# Reading a nanobody interface on a Lactococcus enzyme

The target, nucleoside 2-deoxyribosyltransferase from Lactococcus: MKVYLATPMNGKSIEEIKEKIADFASLLANKGIDFFNPFLETVAKDNAADGIVKDKRPIEMLCNSARYIEDCDGVIVIGSREEFKQSKGCQIEAMIAALYDKDCYLYDGNEFKRFKSIELKFGVEK

The starting nanobody: QLQLVETGGGLVKPGGSLRLSCVVSGFTTGDNINAWVRQAPGKELEWVSDIIERTGSKYYADSVKGRFTISTDNAKNTLYLQMSSLKPEDTAVYYCARYEKRDHFFKLYWGQGTQVTVSS

Predicted complex (target, then binder):
């Protein structure tokens, strides 16, 4: 089983994102699940000088990552619903999964919640 | 095929120290997440510590923070867990686990485990 891990990155430190990935990796390991993570694939390689995530070419980076959803059984967004609503990338990744009949979940640190079609909206809420 | 072999477990008195080793053999790419995971008798798996090789980021469970240190020796393809100030509640089977990147995906591999017993 392969999953795409979408992580809201806007305004977060590199260290915060690493901690979320590490915490979640234990859950995946218990289920024997392989994963793709856009942060580890691209952003972690280009460390910012101040330790804050900086996305220089956000559409290009999204396109380079999101194509791997094709090879996944589903998308898991690791974050709160509020963080999801503030992430253009995660909203697009979740929408791709929903429209192409793949599983799509939010993991907020306590439980998995399946995305409902009415909850998938475009854009960032103010 | 990736193989992980843990060594260094054993019996130690409370307050003692022990160093676990995990030797990794097979093809590696430098994109990996290395972890120590333990299971105490009758308990669920506990993610003790990890290190992301590419970024050097280290993480510790609250139960071991300040007492355990994770490290790697890339020349020997070896992951270490230095355990200090050991307590009876640290008694468990300790597993080496590794996500290794294969074709853009992190694939999970496990070792066989090594027993650590902390007892008077």

The site combines a target strand carrying D34, F35 and F36 with neighbouring helices. The binder's CDR3 lies along the strand, while CDR2 and the framework meet the helix bearing target K18 and S26. Numbering is sequential along each chain, with no antibody scheme.

Nothing here is measured: structures and outcomes alike are computed predictions. Each step makes substitutions in the baseline, the best design so far.

## CDR3 along the target strand

Binder Y99 touches target A25, A29 and F35 and hydrogen-bonds to the target backbone at A29 and I33. Binder F105 nestles among target K2, F35, F36, Y68, D71 and C72. Does Y99L/F105Y cost us any binding? Yes, predicted binding drops, and the binder cannot be placed reliably. Leucine lacks the hydroxyl at 99, while tyrosine may crowd the pocket at 105; either could be responsible.

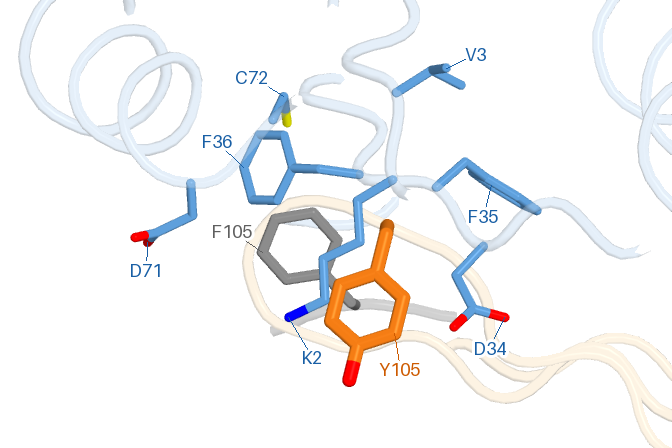
F105Y, overlaid on the baseline pose, with the old side chain gray, the new one orange, and target residues including K2, F35 and F36 blue. Throughout, dashed lines are the polar contacts of just the one model drawn; the text follows the consensus of the predictions, so the two can differ.

Binder H104 rests against target F36 and Y68 and hydrogen-bonds to E41 and Y68; binder Y59 has no steady partner. Is Y59F/H104F enhancing, neutral or detrimental? Detrimental, the prediction says, with no dependable complex. Phenylalanine cannot make histidine's hydrogen bonds, a plausible cause, although Y59F is not excluded.

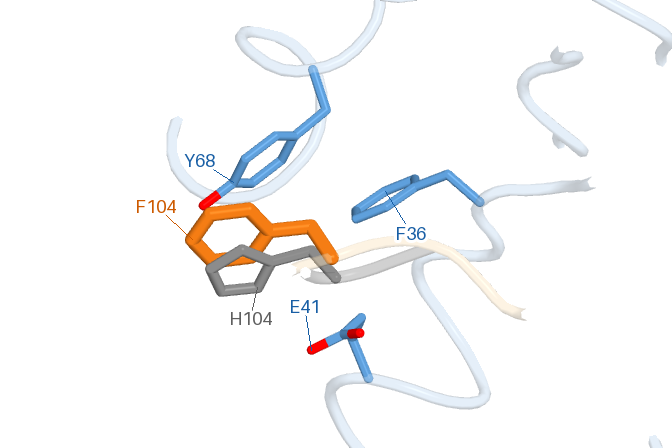
H104F beside target F36, E41 and Y68.

Does K58S/H104Y/F105I, which changes both rings near target F36 and a CDR2 lysine without lasting contacts, reduce affinity? Yes, modelled affinity seems to fall, and the docking becomes uncertain. Tyrosine may be too long for histidine's place, and isoleucine may fill the aromatic pocket poorly.

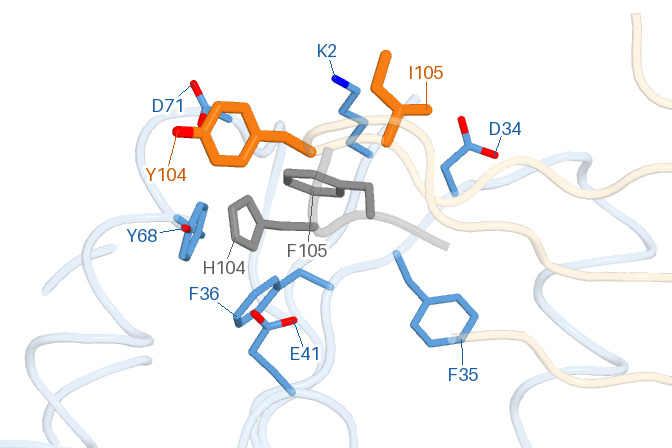
F105I and H104Y, overlaid on the baseline pose, near target F35, F36, E41 and Y68.

Binder F106 pairs its backbone with target F35 and leans on F35 and L40, while binder R54 makes no steady contact. Imagine the baseline with only R54K/F106W changed: how would its affinity compare? It is predicted to be comparable, so the baseline stays. W106 keeps the same backbone bond and neighbours, suggesting room for a larger ring but no evident reward.

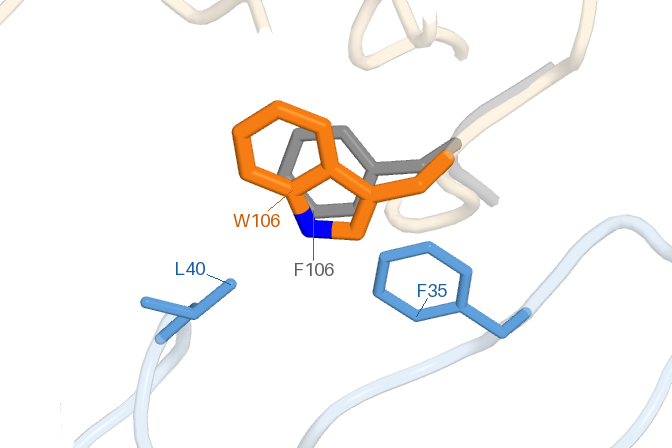
F106W with target F35 and L40.

## The flanks of CDR3 and the nearby helices

Binder S57 hydrogen-bonds to target E15 and touches K18. Binder L108 shares target A29 with Y99, and its backbone bonds to target D34. Is there a price for S57G/Y99I/L108K? Yes, computed binding weakens, and no clear placement emerges. Lost hydroxyls or a new charge beside a nonpolar patch could each explain it.

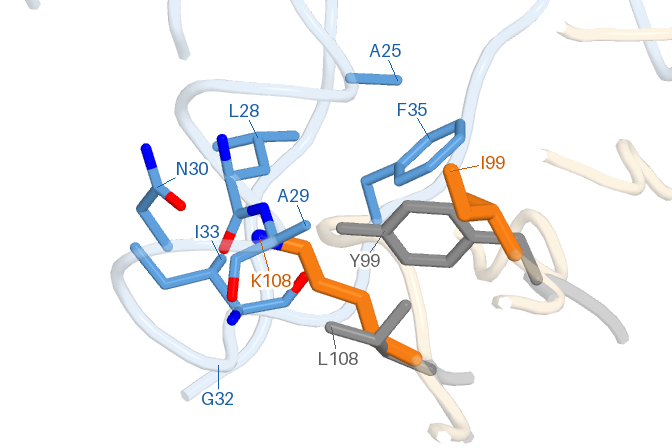
L108K and Y99I, overlaid on the baseline pose, near target A25, A29 and F35.

Y59W/Y99P/F106L enlarges a binder residue with no steady partner and replaces two rings that touch target F35. Does it help, hurt or do neither? It is predicted to hurt, leaving the complex unresolved. Proline may distort the base of CDR3, and leucine offers less surface than phenylalanine, but we cannot separate the effects.

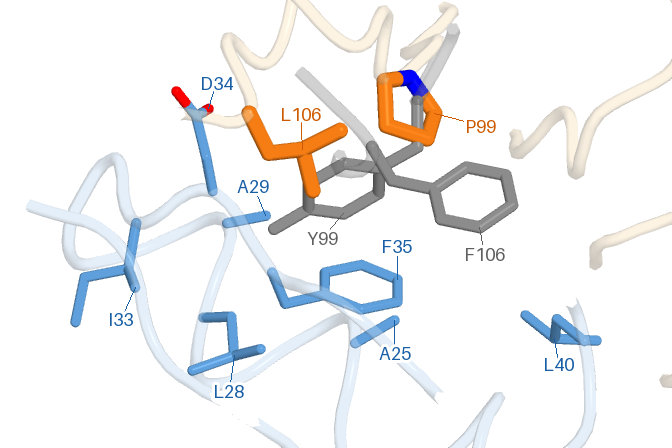
F106L and Y99P, overlaid on the baseline pose, near target A29, F35 and L40.

Does R54K/Y99L lower affinity, given that only the tyrosine steadily touches the target, around A29 and F35? Yes, predicted affinity appears lower, with no trustworthy pose. Since R54K is tolerated alongside F106W, suspicion falls on leucine, which has neither tyrosine's reach nor its hydroxyl.

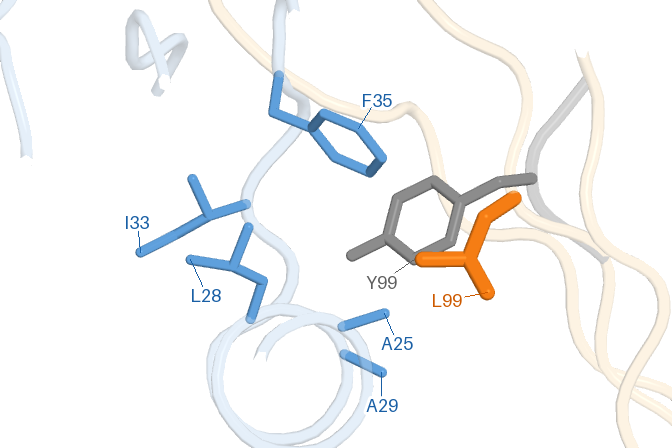
Y99L, overlaid on the baseline pose, with target A25, A29, I33 and F35.

The binder's own I33, in CDR1, just grazes target F35, and binder H104 bridges target E41 and Y68. Do we give up anything with I33E/H104M? Yes, binding is expected to suffer, and the arrangement is uncertain. Methionine probably cannot sustain that polar bridge, though a carboxylate near target F35 could also be costly.

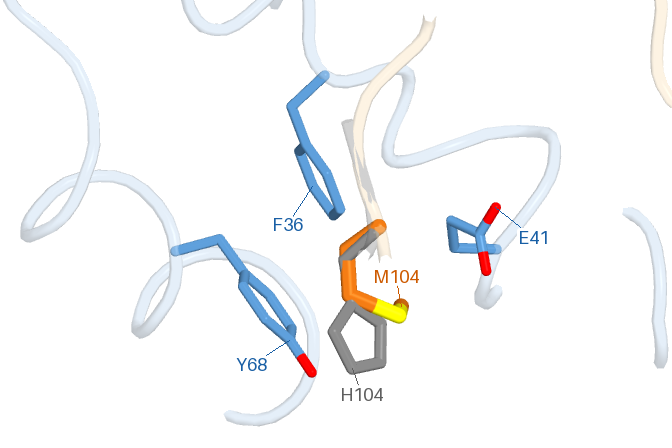
H104M with target F36, E41 and Y68.

R54K/Y99F pairs the lysine substitution with removal of the hydroxyl that reaches the target backbone at A29 and I33. Should we class it as enhancing, neutral or detrimental? Detrimental in the computation, which settles on no pose. The ring is still present, so the hydroxyl itself probably matters.

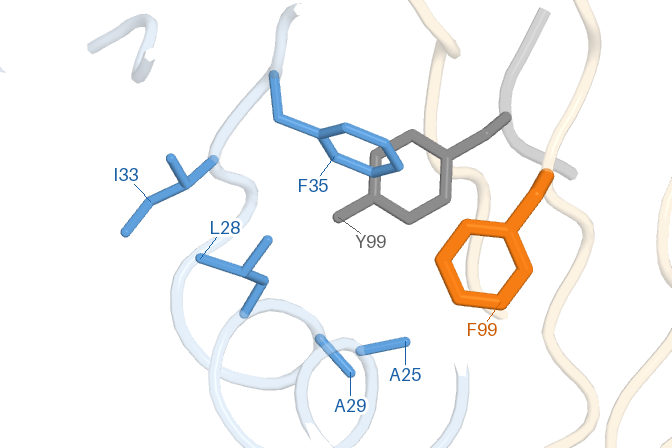
Y99F with target A25, L28, A29, I33 and F35.

Now Y99F, at the same target patch, comes with a change to the unengaged binder Y59. Does Y59N/Y99F weaken binding? Yes, modelled binding seems weaker, again without a reliable placement. Phenylalanine fares poorly with two different companions, strengthening the case for tyrosine's hydrogen bonds in this pose.

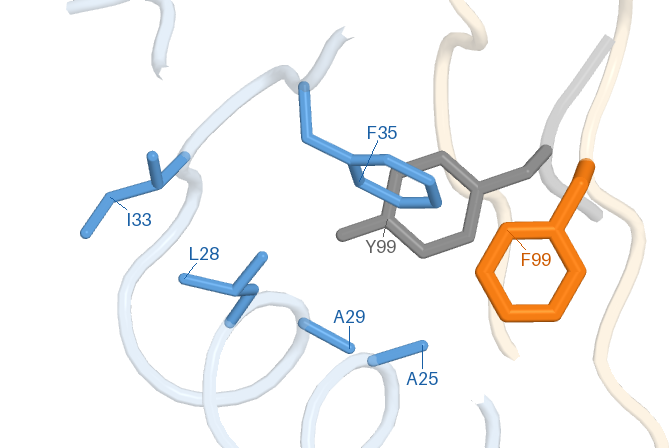
Y99F facing the target patch around A29 and F35.

## CDR2 and the CDR3 loop

Binder D50 only brushes target A22, and binder E53 has no lasting contact. Picture a version differing only by D50N/E53Q: where would its affinity stand? Higher, by prediction, and it becomes the baseline. N50 still only brushes A22 and Q53 finds no partner, so the contacts do not explain the gain. Shedding negative charge may help near the target's acidic residues.

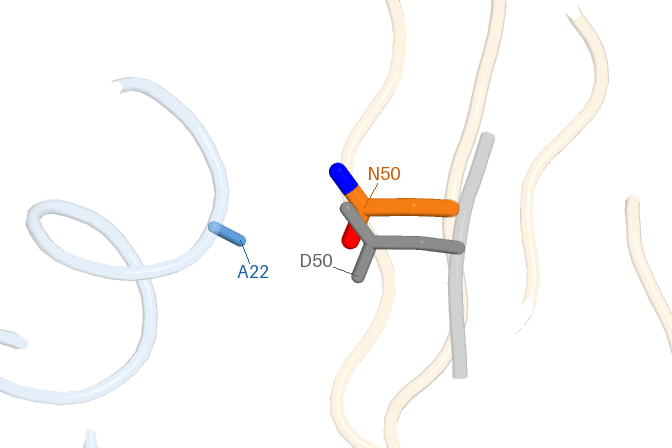
D50N beside target A22.

Binder I52 touches target K18, binder K101 forms a salt bridge with target E41, and binder K107 lies against target D34. Does I52V/K101S/K107R cost us binding? Yes, the predicted loss is large, and no convincing complex forms. Serine cannot keep the salt bridge, a possible cause that this step does not isolate.

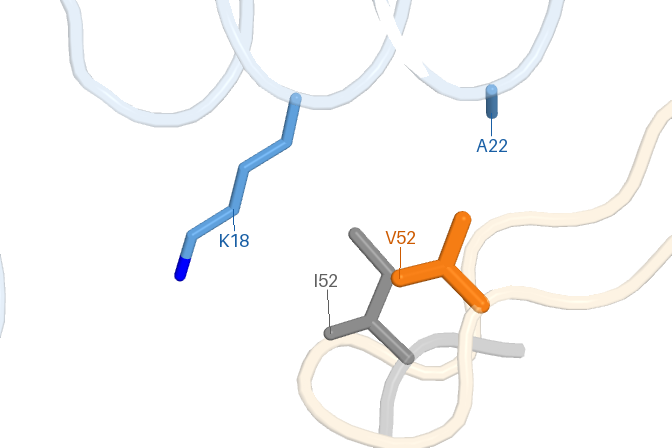
I52V with target K18 and A22.

Binder Y99 still bonds to the target backbone, and both it and binder F105 touch target F35. Is Y99R/F105R favourable, neutral or harmful? Severely harmful to computed affinity, with the pose undetermined. Flexible, charged arginines probably make poor replacements for rings on these largely nonpolar surfaces.

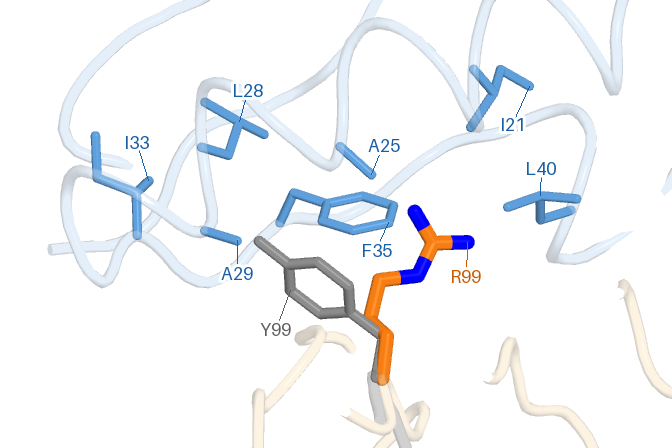
Y99R, overlaid on the baseline pose, near target A25, A29, F35 and L40.

N50D/I52V/K107R restores the aspartate near target A22, shortens the side chain on target K18, and changes the one on target D34. Does it reduce affinity? No, predicted affinity seems to rise greatly, and this is our new baseline.

The pose shifts. Binder D50 forms a salt bridge with target K18, and binder V52 and I33 meet target A44. Binder R107 makes a salt bridge with target D34 and hydrogen-bonds to the backbone of G32, a double role that suits arginine's broad guanidinium group. Binder W47 moves from target S26 and A29 to E15 and K18, and binder Y99 loses its bond to target A29.

No single substitution can take the credit. I52V and K107R also appear in the unfavourable step with K101S, so keeping K101, restoring D50, or both probably make the difference.

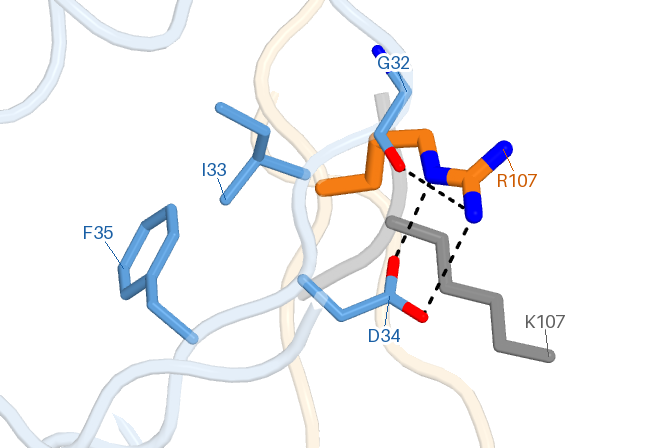
K107R with target G32, I33, D34 and F35.

## The surface around target L40

Binder F106 now touches target F35, L40, E41 and A44, keeping its backbone bond. Binder L108 covers target A25 and A29 and pairs its backbone with N30. Suppose only F106L/L108H changes: how does affinity compare? It is predicted to be far lower, with no secure placement. Leucine may underfill the ring's space, and histidine may be too polar for the alanine patch.

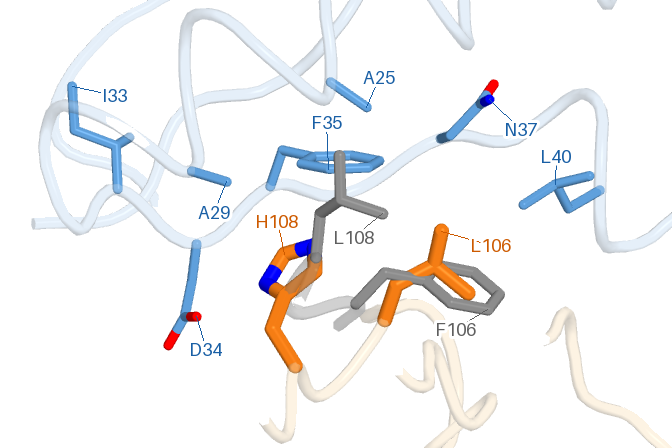
F106L and L108H near target A25, A29, F35 and L40.

Binder R54 now lies against target K45 and hydrogen-bonds to its backbone, while binder F106 spans target F35 to A44. Does R54T/F106I carry a cost? Yes, a large one in modelled binding. T54 makes no steady contact, and I106 keeps the backbone bond and its contacts with target F35 and L40 but loses E41 and A44.

Elsewhere, binder K65 gains a salt bridge with target E15, but binder Y59, F105 and L108 lose their links to target K18, Y68 and N30, respectively. The shorter side chains may loosen the whole interface, though their shares are unknown.

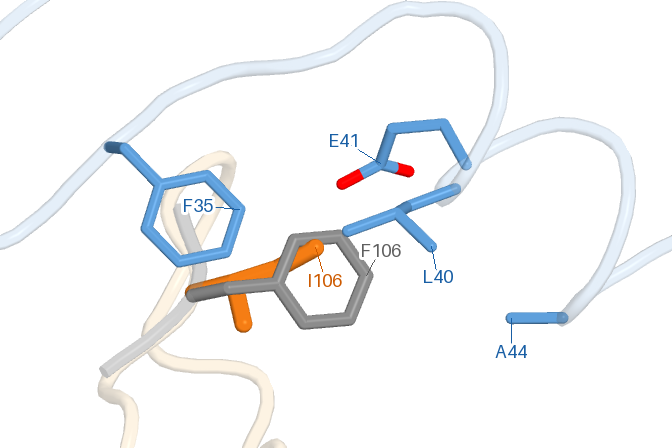
F106I with target F35, L40, E41 and A44.

## The whole interface

The best design carries I52V/E53Q/K107R and is predicted to bind far better than the start.

Its sequence: QLQLVETGGGLVKPGGSLRLSCVVSGFTTGDNINAWVRQAPGKELEWVSDIVQRTGSKYYADSVKGRFTISTDNAKNTLYLQMSSLKPEDTAVYYCARYEKRDHFFRLYWGQGTQVTVSS

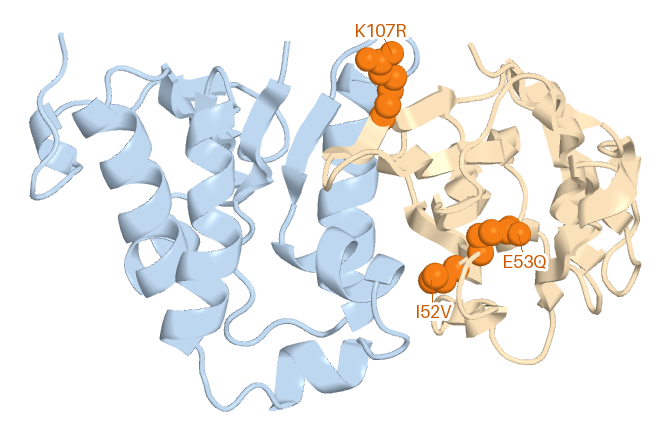
The final complex, with the target pale blue, the binder pale orange, and side chains that differ from the start as orange spheres.

What does this target want? The predictions favour an aromatic CDR3 along its strand. Binder F105 fills the pocket by target F36, and F106 pairs with the backbone of target F35; tryptophan at 106 is tolerated in the starting pose. Tyrosine appears preferred at binder 99, although all its replacements precede the pose shift. Binder L108 supplies a nonpolar cover for target A25 and A29.

Around that core, they favour matched polar partners: binder H104 for target E41 and Y68, K101 for target E41, R107 for target D34, D50 for target K18, and R54 for the backbone of target K45. Binder V52 and W47 add nonpolar contact along the helices.

The predictions argue against trading CDR3 rings for aliphatic or charged side chains, removing the hydroxyl of binder Y99, or disturbing the partners of target E41. Because every step combines substitutions, these single-position preferences remain inferences.